# Editing a minibinder against a PD-(D/E)XK domain protein

The target is a PD-(D/E)XK endonuclease-like domain-containing protein from a Methanomicrobiales archaeon.

Target sequence: MQRVKQEFCELPFVITFNGKRVTGKIDRLCERGDGTWMVIDYKSEGVVPEEYALVAETYAVSMGIYVEAARQILPGKTVEGWLYFTETGEFWNAGT

Starting binder: GRKFSKEEAEDALARFTEFMQEYGSSPGAGQLYIRFARLLRSLDVEQTFRTLEKAVREILGGDEAMMQKMLEFLRELLEEIEQ

Modelled complex:
Amino acid sequence: MQRVKQEFCELPFVITFNGKRVTGKIDRLCERGDGTWMVIDYKSEGVVPEEYALVAETYAVSMGIYVEAARQILPGKTVEGWLYFTETGEFWNAGT
Amino acid sequence: GRKFSKEEAEDALARFTEFMQEYGSSPGAGQLYIRFARLLRSLDVEQTFRTLEKAVREILGGDEAMMQKMLEFLRELLEEIEQ
């Protein structure tokens, strides 16, 4: 992962998503050196690597909301969703 | 000083997000959203807008047109909240 230019933690948002007002908080929003923004959601459970894809699938709807919120706050920027598994220190690209 | 109610804070963030959709491609505008979100949790209404106005002039002072748009937006938002 490239060095972070900016990062913001626990960022509250209120957006319209699928015609409804949705509120929430993004765990971490980071701008990389190449200008890509990362929405990072921390998973602190005892998840083993063989389960990463299933966990990503389980939280895909929530990640989609967080990425959309970041896109509305940062129009015109490239935004990626990532899980960070805190027990192993591994990042997983959850897509957009 | 008077703090934001939960509803006022949520409405203000929604309004700021809408402003960002229209004008947010300007450098520094996203940084101002983030500052607002942080300030409204810690300061009263008057102090939040006073502090944010100062930040707008500091961050957008090199873009007079965008700075004035943001200041106008903030004044309109404050008037709505104080009604």
């Amino acid at each position: 992962m490239q060095r972070v230019k900016q990062e913001f933690c626990e960022l509250p948002f209120v957006i319209t998503f699928n015609g409804k007002r949705v509120t929430g908080k993004i765990d971490r929003l980071c701008e990389r050196g190449d200008g890509t923004w990362m929405v990072i959601d921390y998973k602190s459970e005892g998840v083993v690597p063989e389960e990463y894809a299933l966990v990503a699938e389980t939280y895909a709807v929530s990640m989609g909301i967080y990425v959309e919120a970041a896109r509305q706050i940062l129009p015109g920027k490239t935004v990626e969703g990532w899980l960070y598994f805190t027990e192993t220190g591994e990042f997983w690209n959850a897509g957009t | 000083g008077r703090k934001f109610s939960k509803e006022e804070a949520e409405d203000a963030l929604a309004r700021f997000t809408e402003f960002m959709q229209e004008y947010g491609s300007s450098p520094g505008a996203g940084q101002l959203y983030i500052r607002f979100a942080r300030l409204l949790r810690s300061l009263d209404v008057e102090q939040t807008f006073r502090t944010l106005e100062k930040a707008v002039r500091e961050i957008l002072g090199g873009d007079e047109a965008m700075m004035q748009k943001m200041l106008e937006f903030l004044r309109e938002l404050l008037e709505e909240i104080e009604q």

All structures and binding effects here are computed, not measured.

## Helix 1 and the loop beyond it

The first step is T17L, in the binder's first helix, and the predicted change in binding is a large decrease. Thr17 hydrogen-bonds to the backbone of target Val14, whereas the leucine variant cannot be placed reliably on the target. Leucine is bulkier and has no hydroxyl, and either difference could matter. The starting design remains the baseline.

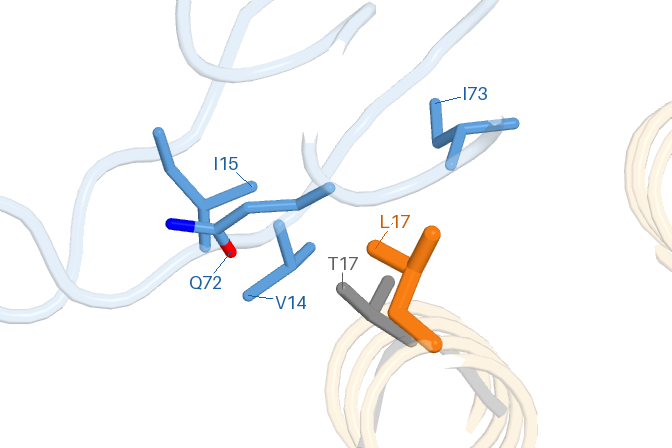
T17L laid onto the earlier pose, with the old side chain gray, the new one orange, and target Val14, Ile15, Gln72 and Ile73 blue. These views use one predicted model apiece and draw its polar contacts as dashes; some don't hold up in repeat predictions, and the text doesn't count them.

With E8D/M20L, both in helix 1, predicted binding goes up. Position 8 has no consistent target contact before or after. Met20 only grazes target Gln72, Ile73 and Pro75, while Leu20 settles against Ile73. Binder Tyr33 also picks up target Leu11, though Thr17 loses its hydrogen bond. Better hydrophobic packing is a plausible cause, but neither edit is tested alone. Both enter the baseline.

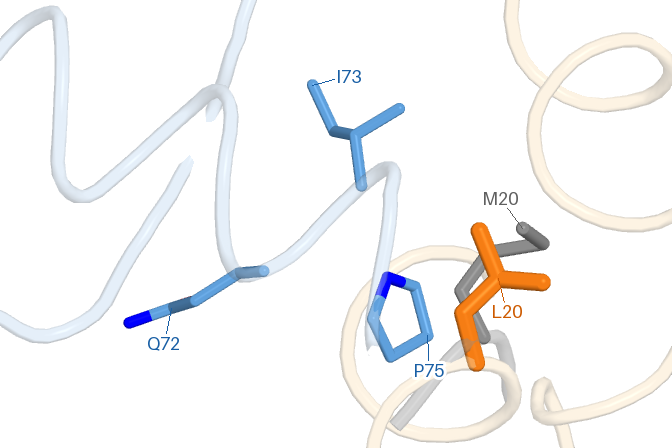
M20L beside target Gln72, Ile73 and Pro75.

Next comes G24P/Q31A, in the loop and helix 2. Judged against the baseline, its modelled hold on the target is far looser. Gly24 and Gln31 merely brush target Pro75 and Gln6, respectively, and the variant has no dependable bound arrangement. Such light contacts do not explain the loss, and the pair is dropped.

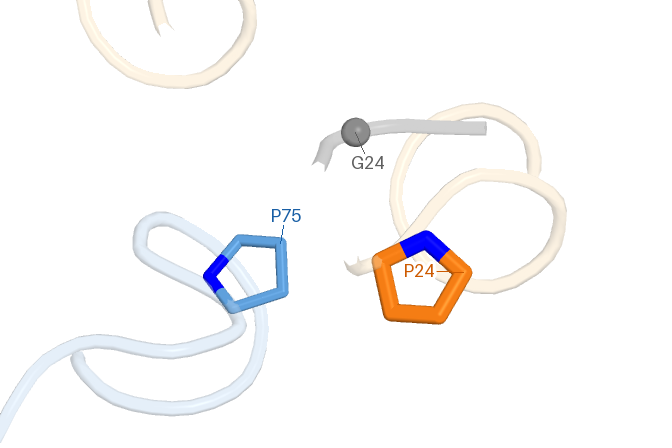
G24P beside target Pro75.

On the next prediction, L20R/G30S would make binding much weaker. In the baseline, Leu20 rests on target Ile73, and Gly30 in helix 2 skims target Ile73 and Leu74. No convincing complex emerges after the edits. A charge may sit poorly on this greasy patch, though the two effects cannot be separated. The baseline stands.

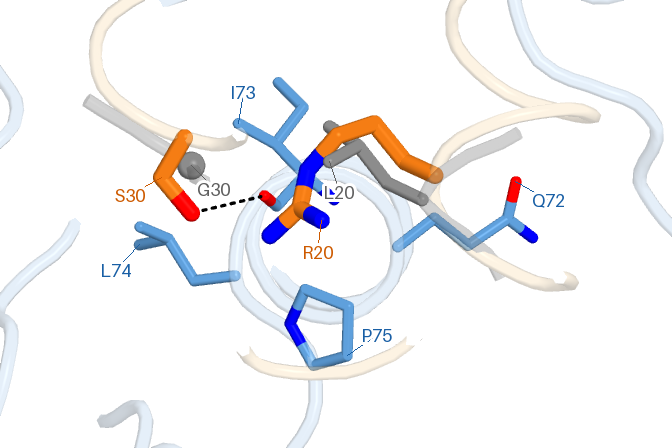
L20R/G30S with target Gln72, Ile73, Leu74 and Pro75.

## Between the target's helix and its strands

In the L20V/R41E variant, the computed bond with the target is stronger than in the baseline. Val20 lies against both target Ile73 and Pro75. In helix 2, Arg41 hardly reaches target Glu10, whereas Glu41 meets target Pro12 and forms a salt bridge with target Lys25. Binder Thr17 regains its hydrogen bond but leaves target Gln72, and Tyr33 leaves target Leu11. Compact packing and complementary charge could both contribute, and both edits carry forward.

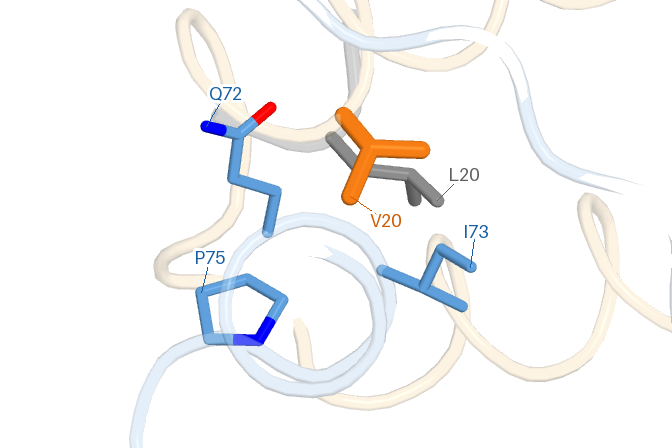
L20V beside target Gln72, Ile73 and Pro75.

Introducing Q21I in helix 1 is predicted to lower binding. Both glutamine and isoleucine lean on target Gln72, so the contacts offer no explanation. Perhaps a flexible, polar side chain suits that polar neighbor better than a branched hydrocarbon does. Gln21 stays.

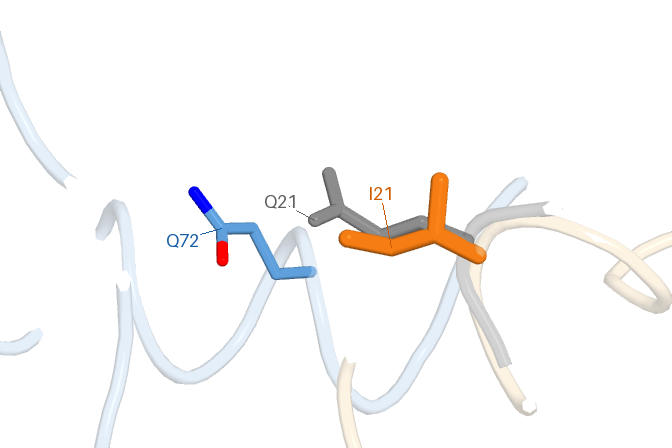
Q21I beside target Gln72.

For V20M/G30S, the expected change in binding is a decrease. Met20 keeps target Pro75 but gives up valine's contact with target Ile73. Ser30 adds a hydrogen bond to that isoleucine's backbone, and binder Thr17 returns to target Gln72. The lost packing may outweigh these gains, and the pair is set aside.

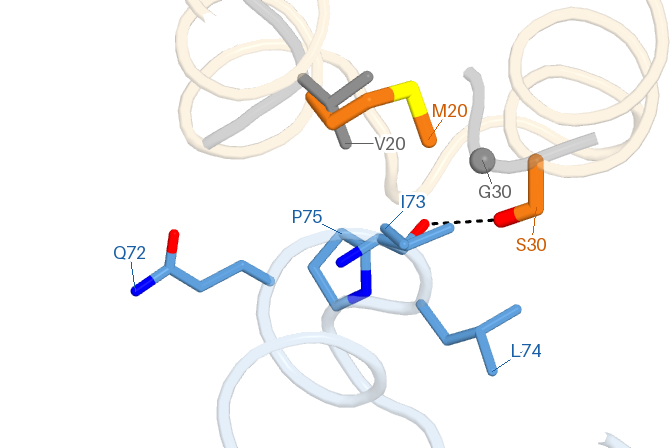
V20M/G30S with target Gln72, Ile73, Leu74 and Pro75.

With G24P/R38H, in the loop and helix 2, modelled binding goes up. Pro24 nestles against target Pro75, which glycine scarcely reaches. His38 trades arginine's packing against target Phe8 for a hydrogen bond to the backbone of target Cys9. Either could supply the gain, and both join the baseline. Proline is evidently tolerated here, suggesting that the G24P/Q31A loss arose from Q31A or from the different surrounding sequence.

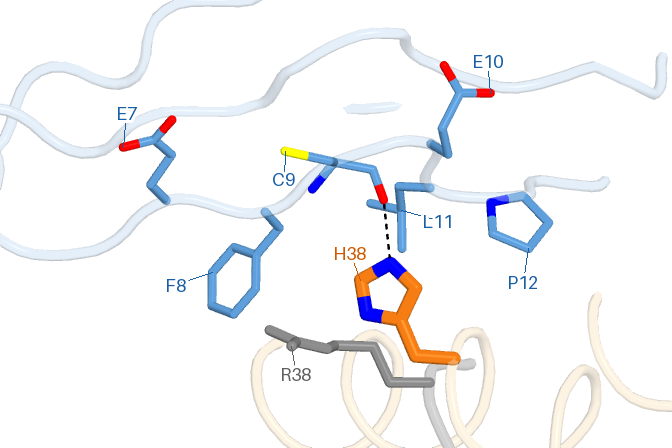
R38H with target Glu7, Phe8, Cys9, Glu10, Leu11 and Pro12.

## Around target Pro12 and Ile73

The next step is Y33M/E41F, both in helix 2, and its predicted grip is much looser than the baseline's. Met33 still contacts target Ile73 but lacks tyrosine's hydrogen bond to the backbone of target Pro12. Phe41 still contacts that proline but cannot form the salt bridge with target Lys25. Binder Glu10 also loses target Thr23. Hydrophobic contact seems a poor substitute for these polar links, though their separate shares are unknown. Neither edit is kept.

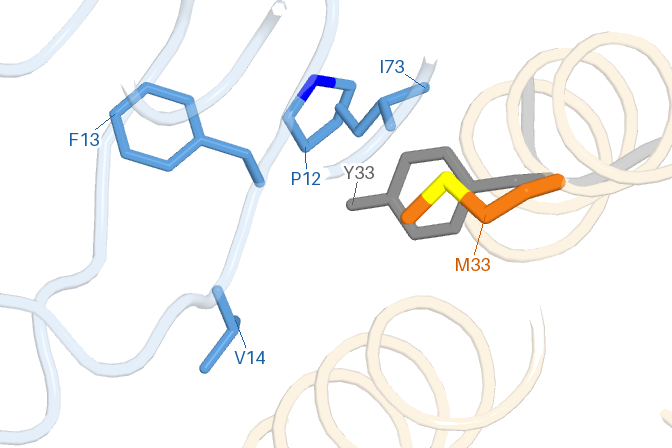
Y33M with target Pro12, Phe13, Val14 and Ile73.

As modelled, D11E/A37I would make binding far weaker. Asp11 in helix 1 forms a salt bridge with target Arg21, and Ala37 in helix 2 sits against target Pro12. The variant's position on the target is uncertain. Since glutamate preserves the charge, crowding by isoleucine is the more natural suspect, although the longer acid could also interfere. The baseline is unchanged.

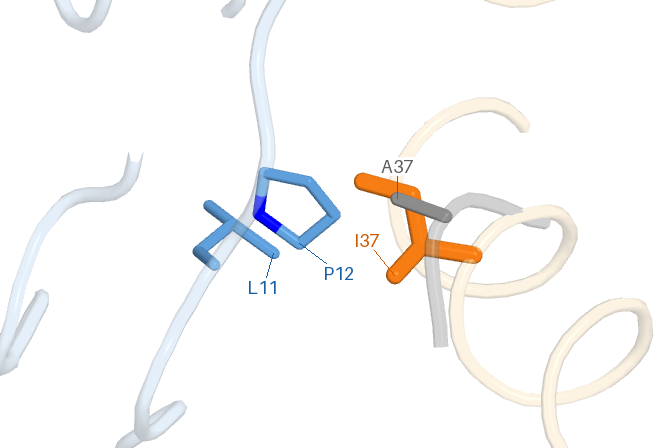
A37I beside target Leu11 and Pro12.

In the V20R variant, the predicted bond with the target is weaker than in the baseline. Arg20 retains packing with target Ile73 and Pro75 and adds a hydrogen bond to the Ile73 backbone. Binder Gln21 gains one to the backbone of target Gln72, while Glu41 slips off target Pro12. The new bonds may not repay the cost of drawing a charge out of water onto a hydrophobic surface. Val20 stays.

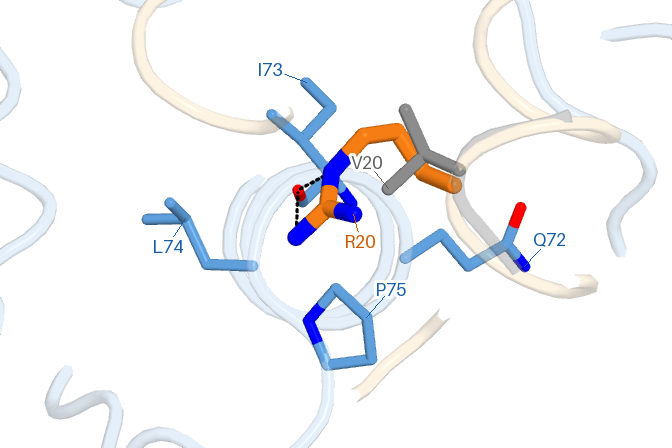
V20R with target Gln72, Ile73, Leu74 and Pro75.

Introducing E10G/A37R is expected to lower binding sharply. Binder Glu10 lies against target Val14 and Thr23, and Ala37 against target Pro12, but the variant yields no trustworthy complex. Glycine removes a side chain and can destabilize helix 1, while arginine needs far more room than alanine. This echoes D11E/A37I, although neither step isolates position 37. Both edits are discarded.

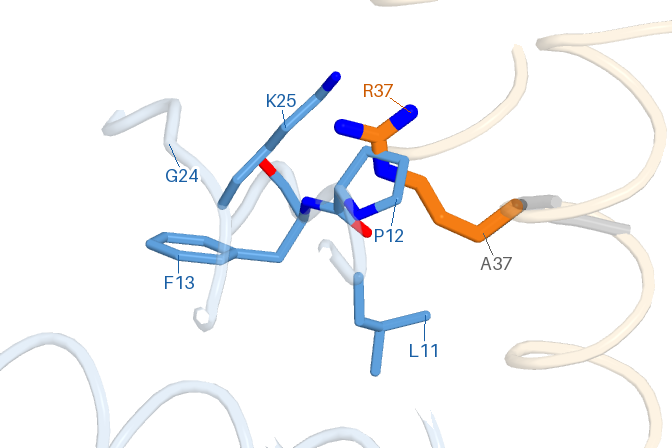
A37R laid onto the earlier pose, with target Leu11, Pro12, Phe13, Gly24 and Lys25.

## The contact faces of both binder helices

For I34E, in helix 2, the computed change in binding is essentially none. Ile34 contacts target Phe8, Leu11 and Ile73, and Glu34 keeps the first two, presumably through the hydrocarbon part of its side chain. Elsewhere, binder Tyr33 gains target Leu11, while Val20 loses target Pro75 and Glu41 loses target Pro12. With no clear benefit, the baseline keeps Ile34.

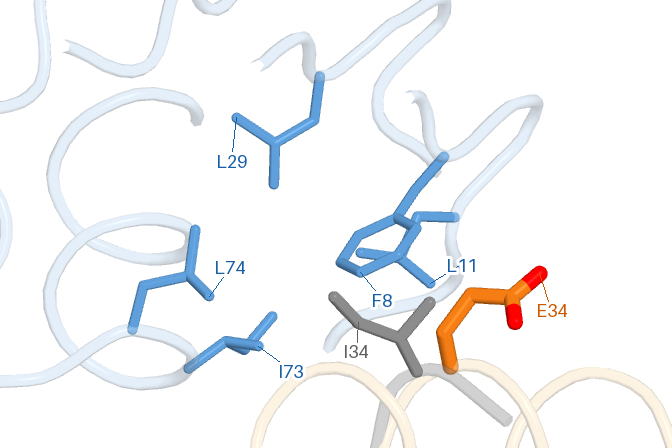
I34E with target Phe8, Leu11, Leu29, Ile73 and Leu74.

With E10D, in helix 1, predicted binding stays about where it is. The shorter acid keeps its contact with target Val14 and lets go of target Thr23, which suggests that the threonine contact contributes little. The binder retains Glu10.

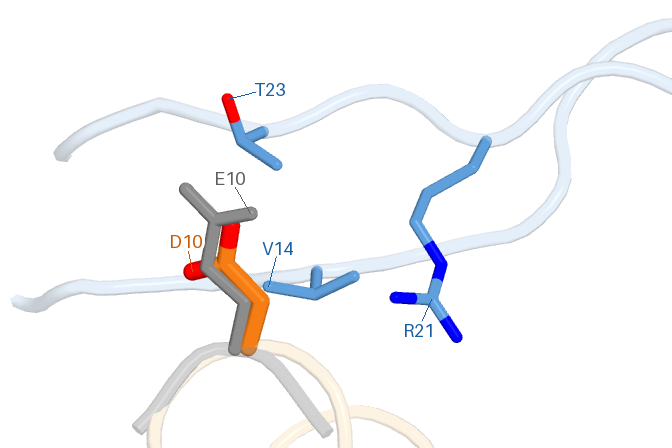
E10D with target Val14, Arg21 and Thr23.

Judged against the baseline, the G30S variant's modelled hold is firmer. Gly30 in helix 2 only grazes target Ile73, while serine hydrogen-bonds to its backbone. A small hydroxyl group seems able to reach that partner without disturbing neighboring contacts. This time the edit stands alone and earns the credit, which also points to methionine as the likelier problem in V20M/G30S. Ser30 enters the baseline.

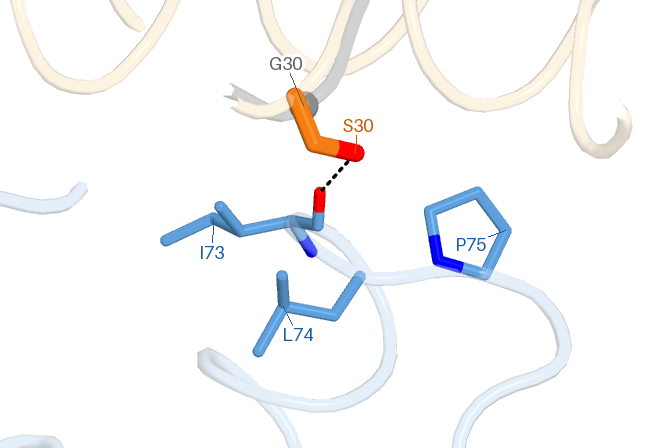
G30S beside target Ile73, Leu74 and Pro75.

By the next prediction, I34V would make binding little different. Valine is one carbon smaller, yet it covers target Phe8 and Leu11 as isoleucine does, although binder Glu41 loses target Pro12. Together with I34E, this suggests a fairly forgiving position. Ile34 remains.

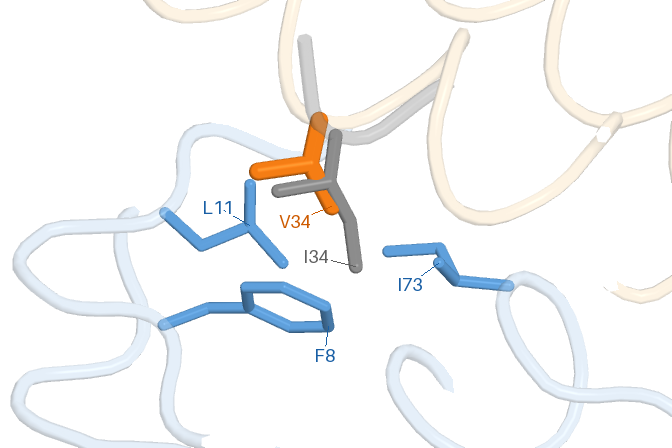
I34V with target Phe8, Leu11 and Ile73.

In the D11K/T17Y variant, with both edits in helix 1, the predicted bond is far weaker than in the baseline. Lys11 loses aspartate's salt bridge with target Arg21 and finds no lasting partner. Where Thr17 touches only target Gln72, Tyr17 spreads over target Ile15, Thr16 and Gln72, hydrogen-bonding to Gln72 and the Thr16 backbone.

Other contacts shift too. Binder Tyr33 gains a hydrogen bond to the backbone of target Val14, and Ile34 reaches target Ile73 and Leu74. However, Val20 comes off target Ile73 and Pro75, and Gln21 off target Gln72. Charge reversal, displacement by the large ring, or both may outweigh the new contacts. The pair is dropped.

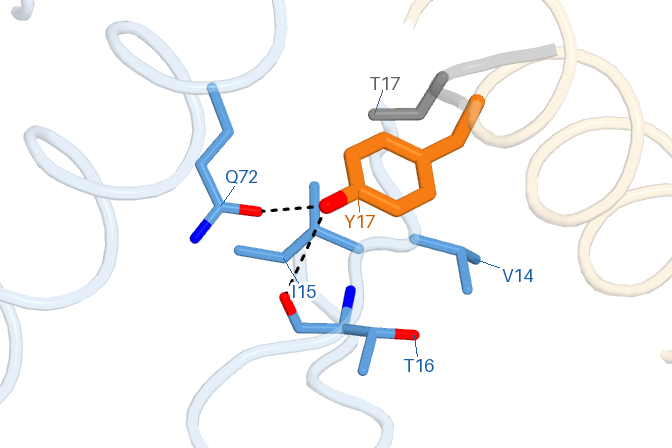
T17Y with target Val14, Ile15, Thr16 and Gln72.

## The whole interface

The best design carries E8D/M20V/G24P/G30S/R38H/R41E relative to the start. It is predicted to bind far better than the starting design, and its interface is modelled with confidence.

Final binder: GRKFSKEDAEDALARFTEFVQEYPSSPGASQLYIRFAHLLESLDVEQTFRTLEKAVREILGGDEAMMQKMLEFLRELLEEIEQ

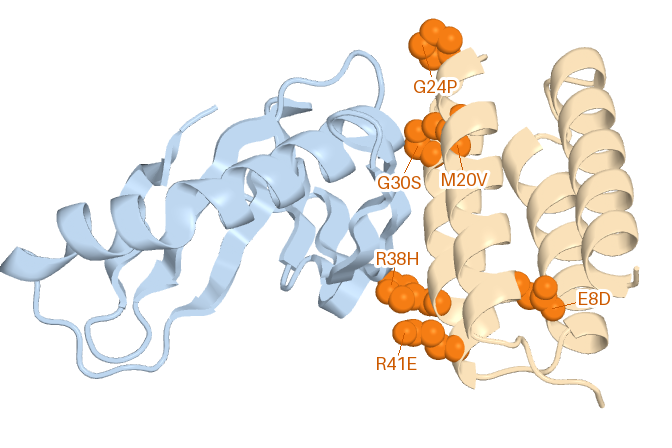
The final complex, with the target pale blue, the binder pale orange, and side chains that differ from the start as orange spheres.

Around target Ile73 and Pro75, the predictions favor compact side chains. Binder position 20 does best in designs with valine, ahead of those with leucine, methionine or arginine. Serine at 30 supplies a hydrogen bond to the target backbone and is the only gain traced to a single edit. Proline at 24 fits against target Pro75, and glutamine is preferred to isoleucine at 21, beside target Gln72.

Along the target's strands, the favored designs combine packing with polar links. Acids at binder positions 11 and 41 pair with target Arg21 and Lys25, while binder Tyr33 and His38 hydrogen-bond to the backbone of target Pro12 and Cys9. Small Ala37 sits against target Pro12. The evidence for these positions comes from paired edits, so their individual weights are uncertain. Binder Leu13 and Ala14 cover target Val14 but are untested, and positions 10 and 34 tolerate the single edits tried.

The predictions argue against bulky residues at binder position 17 and probably 37, long or charged side chains at 20, and giving up the salt bridges or Tyr33's hydroxyl. They also caution against judging an edit by the contacts it adds, since several variants gain hydrogen bonds and still fare worse.